Mutations in a minibinder against a bacterial MPN domain-containing protein

The target is an MPN domain-containing protein from bacteria.

Target sequence: MKLFIQDEQGQYVTATTPEIIKEGRSRTRSTLKRGTEFIGSSQAAKEAIASKIFSYQHEVFGCLFLDTKNCILAWKEMFQGTIDSTTVYPREVVKETLRLNATKVILAHNHPSGNTDPSQQDIELTKKLKEILQIIDVKVLDHIIVGDEITSFADMGIQF

Starting binder sequence: FKFKSSSSEDAESVRFAEQLFPRFRRLLRRNGLLENPDDEETKKKIAEYEGKFLEILYDIFPDGGNNELYIAFVKYFKSSMR

Folding the sequences together gives this model.
């Protein structure tokens, strides 16, 4: 599929890769704004999260914080480096949850390799965070892995 | 006039942990554990949840001191359950 952009003379020219990325980020910015209702399984919501972290050349772990009515409180990029139990600090996720008065969280991270198959470490980290957040009455709704495509633990039926 | 209020890392961790108590109480309430707290089966279930909650506090606040976290839990959570 070719995408076009209108130049200053009103002519349509083929959009460049940077222009397509910039427009995608601009359109998805409002999807994750505070107060926006999160439609959990929607492809648009997953794409909005992906647009935040897909281009990093290192792993980044972020959280989408939600209230009880599934309205977005914040998107926050919290940790970087190889994502595992030594780089993800549950205390910091708990602190942010309290600061935002969140009751639900969507976890996300990217794989710079492009491969989005969940590792056993990803699954174990997700289970650990869910256990911790559950005891303070916060629900982990999903974990999204971003690479060449978007993978959702919930859509894959991965138990966490 | 300038307020100088500072706390050690341990005291700050304990005060932050105390902010989790209302969330944990809400979890107990949603599970129906606060209606008949003197029932023996209910007491056993509450103790199980409390043990897990304290384990998580000790795990995520290692600099807070397990004894100080336990004291805060007894003083500010357990005393307010009734």
């Amino acid at each position: 599929m070719k995408l076009f952009i209108q130049d200053e003379q009103g002519q349509y020219v083929t959009a460049t890769t940077p222009e397509i990325i910039k427009e995608g980020r601009s359109r998805t910015r409002s999807t994750l704004k505070r107060g926006t209702e999160f439609i959990g399984s929607s492809q648009a919501a997953k794409e909005a999260i992906a647009s935040k972290i897909f281009s990093y050349q290192h792993e980044v772990f972020g959280c989408l914080f939600l209230d009880t009515k599934n309205c977005i409180l914040a998107w926050k990029e919290m940790f970087q480096g190889t994502i595992d139990s030594t780089t993800v600090y549950p205390r910091e996720v708990v602190k942010e949850t309290l600061r935002l008065n969140a009751t639900k969280v969507i976890l996300a991270h990217n794989h710079p390799s492009g491969n989005t198959d969940p590792s056993q470490q990803d699954i174990e980290l997700t289970k650990k965070l869910k256990e911790i957040l559950q005891i303070i009455d916060v629900k982990v709704l999903d974990h999204i892995i971003v690479g060449d495509e978007i993978t959702s633990f919930a859509d894959m039926g991965i138990q966490f | 006039f300038k307020f100088k209020s500072s706390s050690s890392e341990d005291a700050e961790s304990v005060r932050f942990a105390e902010q989790l108590f209302p969330r944990f109480r809400r979890l107990l309430r949603r599970n129906g554990l606060l209606e008949n707290p003197d029932d023996e089966e209910t007491k056993k279930k509450i103790a199980e949840y409390e043990g897990k909650f304290l384990e998580i506090l000790y795990d995520i606040f290692p600099d807070g001191g397990n004894n100080e976290l336990y004291i805060a839990f007894v003083k500010y959570f357990k005393s307010s359950m009734r």

All structures and binding effects described here are computed rather than measured, and would need testing by experiment.

What does E55->A, in the binder's second helix, do to the starting design? Predicted binding is essentially unchanged. Neither glutamate nor alanine makes lasting contact with the target here. The starting design remains the reference, the best design so far, on which each step is built and judged.

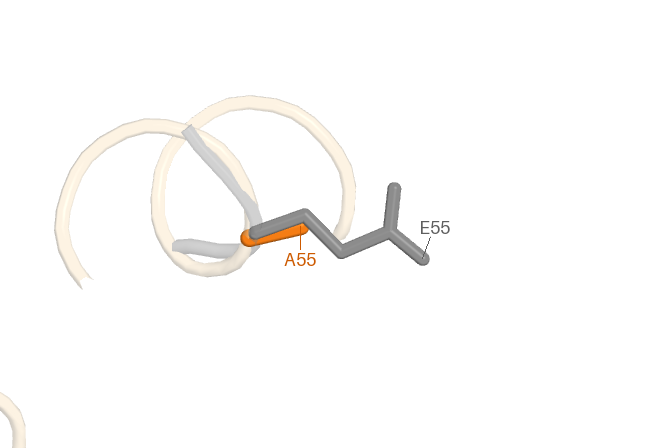
The E55->A site, with the old side chain gray and the new one orange; target residues, blue in close-ups, are too distant to appear. In every panel, a dashed line is a polar contact in that particular model; the discussion ignores those that don't recur across predictions.

How does I56->Y, one position further along, fare? It is expected to be a much weaker binder. The isoleucine rests against the target's I132 and I135, whereas tyrosine keeps only I132. A large ring with a polar tip probably fits this aliphatic surface poorly.

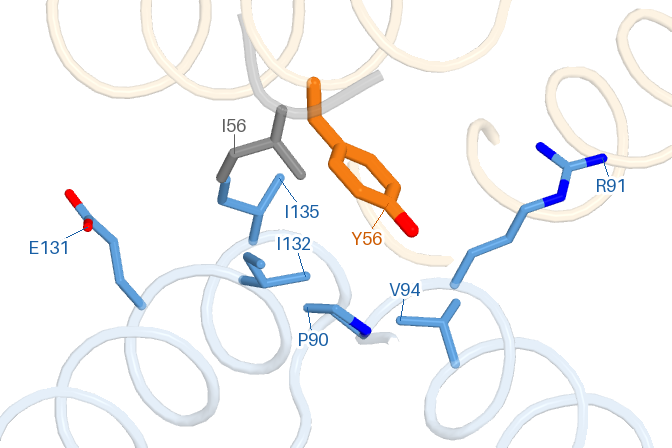
I56->Y beside target residues R91, V94, E131, I132 and I135.

What about I56->F, the same ring without the hydroxyl? Predicted affinity is again far lower. Phenylalanine keeps the target's I132 and I135 and adds V94 and I136, but the binder's F24 comes off target I135. The ring may crowd its neighbors, which suggests that tyrosine's hydroxyl is not the whole problem.

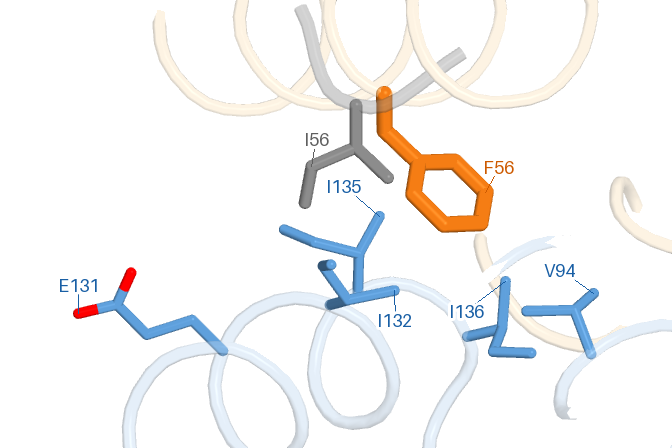
I56->F among target residues V94, I132, I135 and I136.

What happens with L27->V/I56->P, in the first and second helices? The pair underperforms in silico. Valine touches the target's I135 and D137 as leucine does, and proline keeps target I132 and I135 while adding E131. Proline lacks the backbone amide hydrogen that helices rely on, so it may distort this one, although the step cannot separate the two mutations.

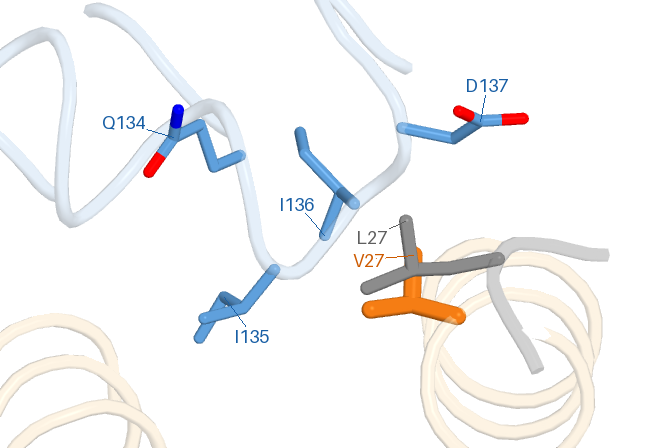
L27->V with target residues Q134, I135, I136 and D137.

How does the first helix respond to F24->P? The mutation is computed to be unfavorable. Phenylalanine lies against the target's I135, while proline makes no lasting contact, and the binder settles into a different position. Losing a hydrophobic ring and straining the helix could both contribute.

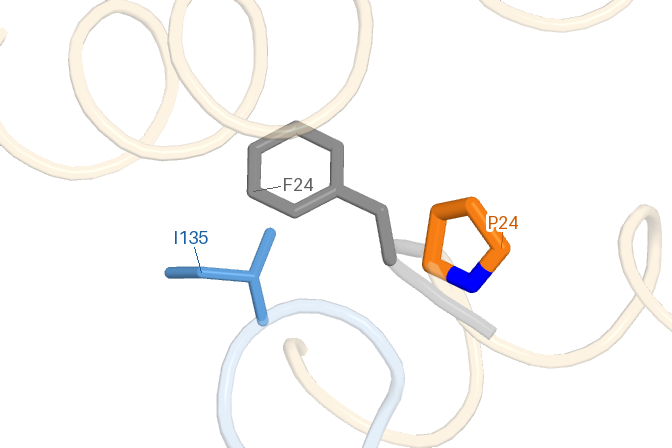
F24->P next to target residue I135.

What comes of R23->H/F61->D, in the first helix and a loop? Predicted binding is sharply reduced. Histidine retains arginine's contacts with the target's L98 and I136, but loses its hydrogen bonds to target N101 and the backbone of A102. Aspartate replaces phenylalanine's packing against target R91 with a salt bridge. Histidine may be too short to reach arginine's polar partners, but either mutation could account for the drop.

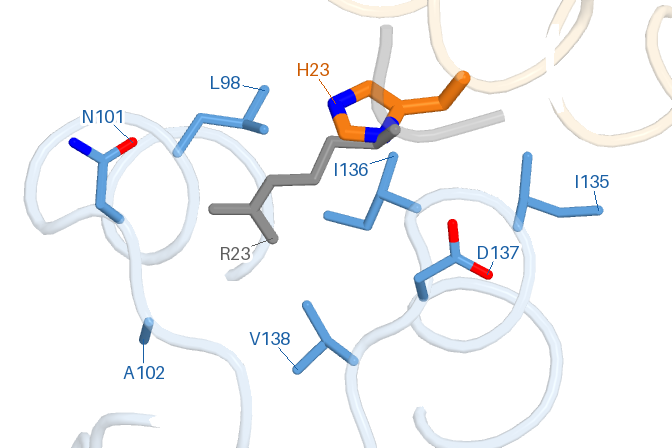
R23->H with target residues including L98, N101, A102 and I136.

Does Q19->I, in the first helix, make a difference? Predicted affinity stays about level. Glutamine only grazes the target's L98, and isoleucine sits more fully against it. Meanwhile the binder's R23 leaves L98, and its F16 and L20 leave target V94, as new contacts form with target R99. These changes may offset one another, and the mutation is not kept.

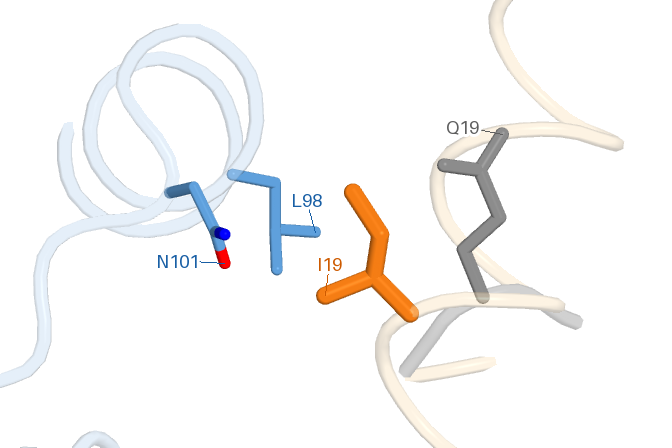
Q19->I near target residues L98 and N101, with the old binder overlaid on the new pose.

What is the effect of I56->L, which swaps one isomer for another? This variant is expected to be a weaker binder. Leucine meets the target's V94 in place of I132 and I135, and the binder's F24 also loses I135. Since size and hydrophobicity hardly change, shape is the likely issue: isoleucine's branch near the backbone seems to give a fit that leucine and the aromatic rings lack.

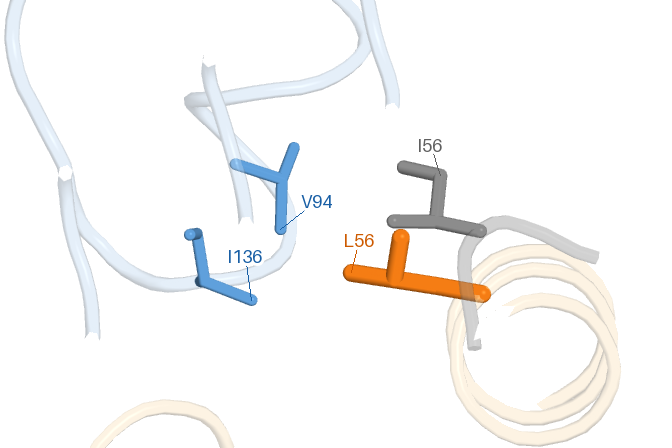
I56->L near target residues V94 and I136, with the old binder superimposed on the new pose.

How does F24->Y/F53->L, which alters a phenylalanine in each of the first two helices, turn out? Predicted binding is reduced. Both positions touch the target's I135 before and after, so their own contacts do not explain the result. Elsewhere, the binder's R26 loses its packing and backbone hydrogen bond with target D137. The fit may be subtly disturbed, but neither mutation can be singled out.

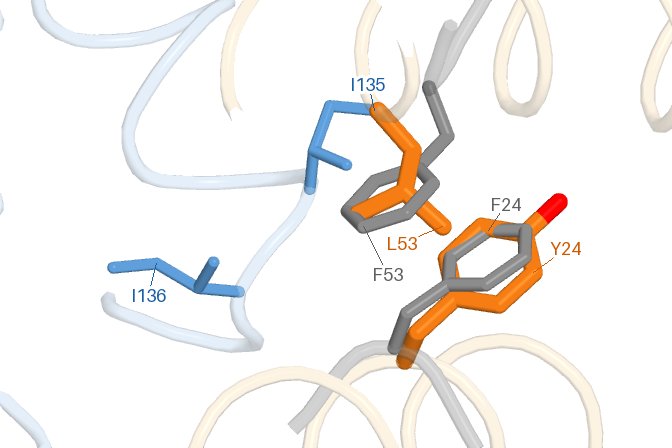
F24->Y/F53->L with target residues I135 and I136.

What does Y49->K do in the second helix? It outperforms the starting design in silico and becomes the new reference. Tyrosine only brushes the target's I135, whereas lysine packs against it, presumably through the hydrocarbon part of its side chain.

The first helix also adjusts. The binder's E12 forms a salt bridge with target R99, F16 leans on that same arginine, and Q19 hydrogen-bonds to the backbone of target L98. The predicted gain may come partly from these distant contacts. It arrives even though binder F16 and L20 leave target V94 and binder R26 loses its hydrogen bond to target D137, so those interactions appear dispensable.

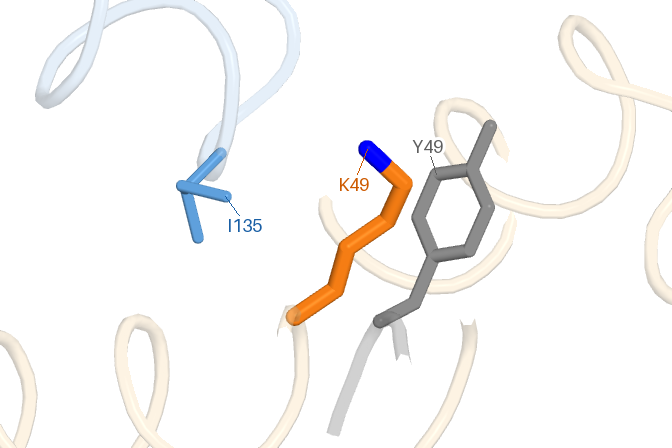
Y49->K beside target residue I135.

With K49 in place, does S7->P in a binder loop matter? Predicted binding is much the same, and the reference keeps its serine. Neither residue steadily touches the target, and a loop probably accommodates proline more easily than a helix does.

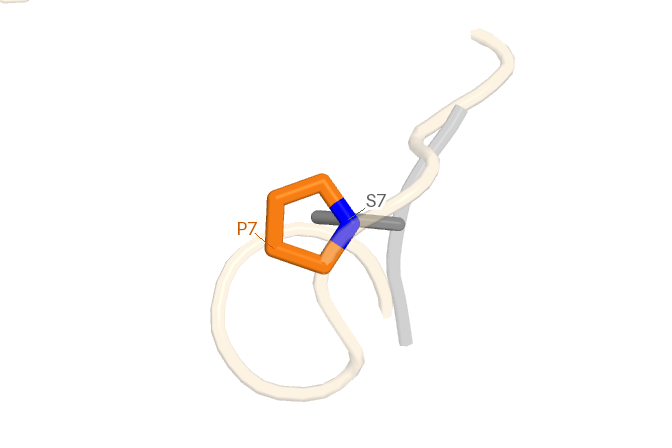
The S7->P site, with no target residue near enough to be shown.

What follows from Q19->W/R23->V, a turn apart on the first helix? The pair is computed to be highly unfavorable. No reliable bound structure emerges, so the new contacts are unknown. In the reference, both residues lie against the target's L98. Q19 hydrogen-bonds to its backbone, and R23 to target N101 and the backbones of A102 and I136. Valine's side chain cannot make such bonds and tryptophan is bulky, so either could be responsible.

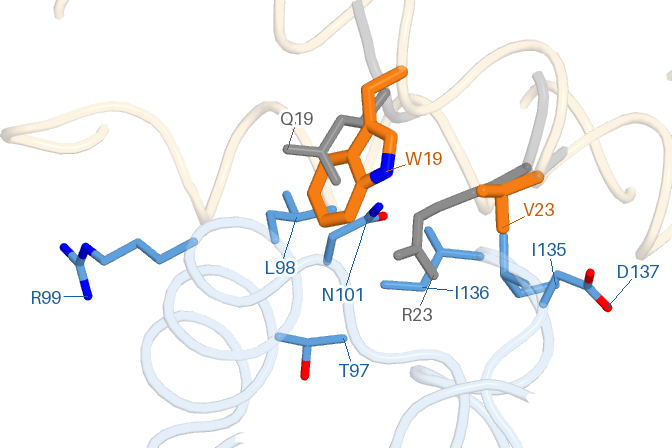
Q19->W/R23->V placed on the earlier design's pose, near target residues including L98, R99, N101 and I136.

And F53->M/I56->P, both in the second helix? Predicted affinity is far lower, again without a dependable model of the complex. In the reference, F53 touches the target's I135, and I56 spans target I132, I135 and I136. Proline may disrupt the helix that presents these side chains, as suspected in its earlier pairing, though methionine's share is unknown.

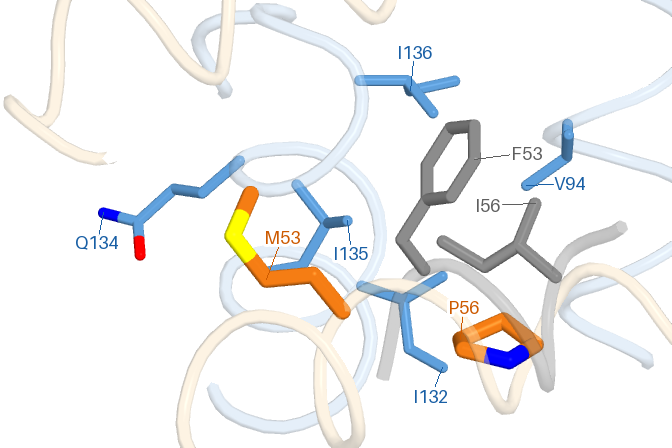
F53->M/I56->P placed on the earlier design's pose, near target residues V94, I132, Q134, I135 and I136.

How does L27->M/K44->A, in the first and second helices, compare with the reference? Predicted binding is improved, and both mutations join K49 in the new reference. Leucine contacts the target's Q134 and I135, while methionine contacts I135 and D137. Binder position 44 has no lasting target contact as lysine or alanine. Flexible methionine may follow this edge of the patch more closely, and alanine may steady its helix, but neither is tested alone.

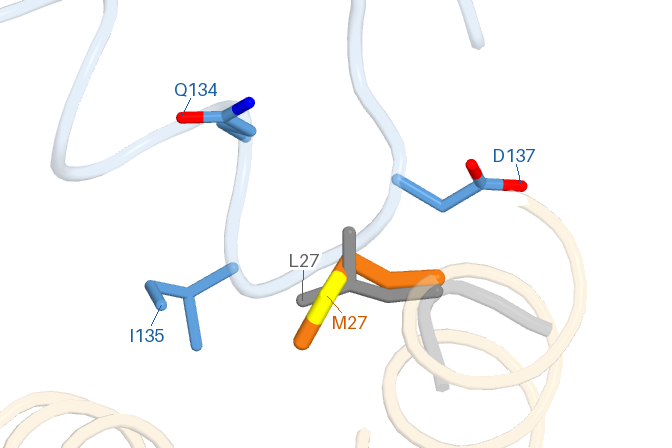
L27->M with target residues Q134, I135 and D137.

What does D63->S, in a binder loop, bring about? It underperforms the reference in silico and is not kept. Neither side chain holds a target contact, yet the binder shifts. Its E12 and F16 lose target R99 and its Q19 loses the hydrogen bond to target L98, while its L20 and I60 pick up target V94 and R91, respectively. The aspartate may help position the binder indirectly, in a way its contacts do not reveal.

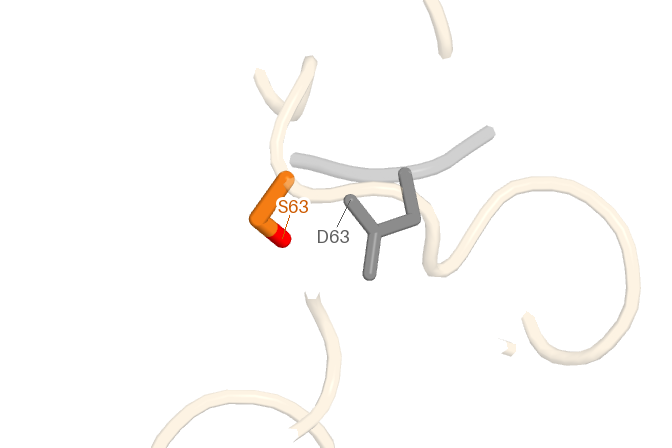
D63->S with the old binder overlaid on the new pose and no target residue close enough to show.

The best design overall carries L27->M/K44->A/Y49->K. It is expected to be a stronger binder than the starting design, and its interface is modelled with confidence.

Final binder sequence: FKFKSSSSEDAESVRFAEQLFPRFRRMLRRNGLLENPDDEETKAKIAEKEGKFLEILYDIFPDGGNNELYIAFVKYFKSSMR

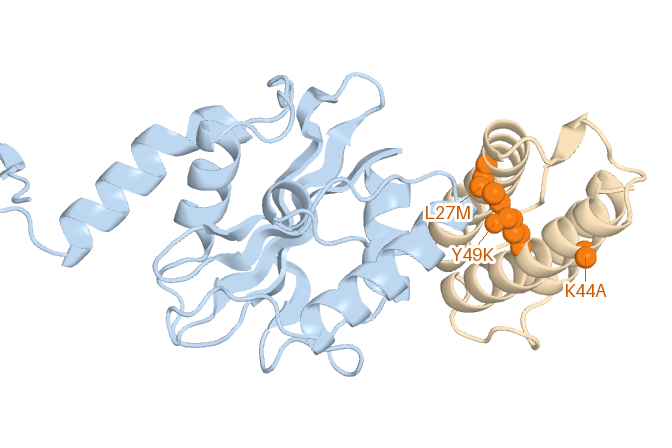
The final complex, with the target pale blue, the binder pale orange and the side chains that differ from the start as orange spheres.

What, then, does this target want from a binder? The predictions favor two helices covering the hydrophobic surface formed by the target's L98, I132, I135 and I136. On the binder, F16 and L20 cover L98, while F24, M27, K49, K52, F53 and I56 surround I135 with rings and aliphatic chains. Isoleucine is preferred at position 56 over every replacement tried.

Around this core, the favored design uses polar side chains. The binder's Q19 and long R23 hydrogen-bond to the target's backbone, and R23 also reaches target N101. Complementary charges pair binder E12 with target R99, binder K52 with target E131, and binder R26 and R30 with target D137.

The predictions argue against aromatic rings or leucine at binder position 56, proline in the contacting helices, and serine in place of D63. They also suggest keeping R23 and the F24 and F53 pair, although much of that evidence comes from double mutations. Adding contacts does not by itself raise predicted affinity, and side-chain shape appears to matter as much as hydrophobicity.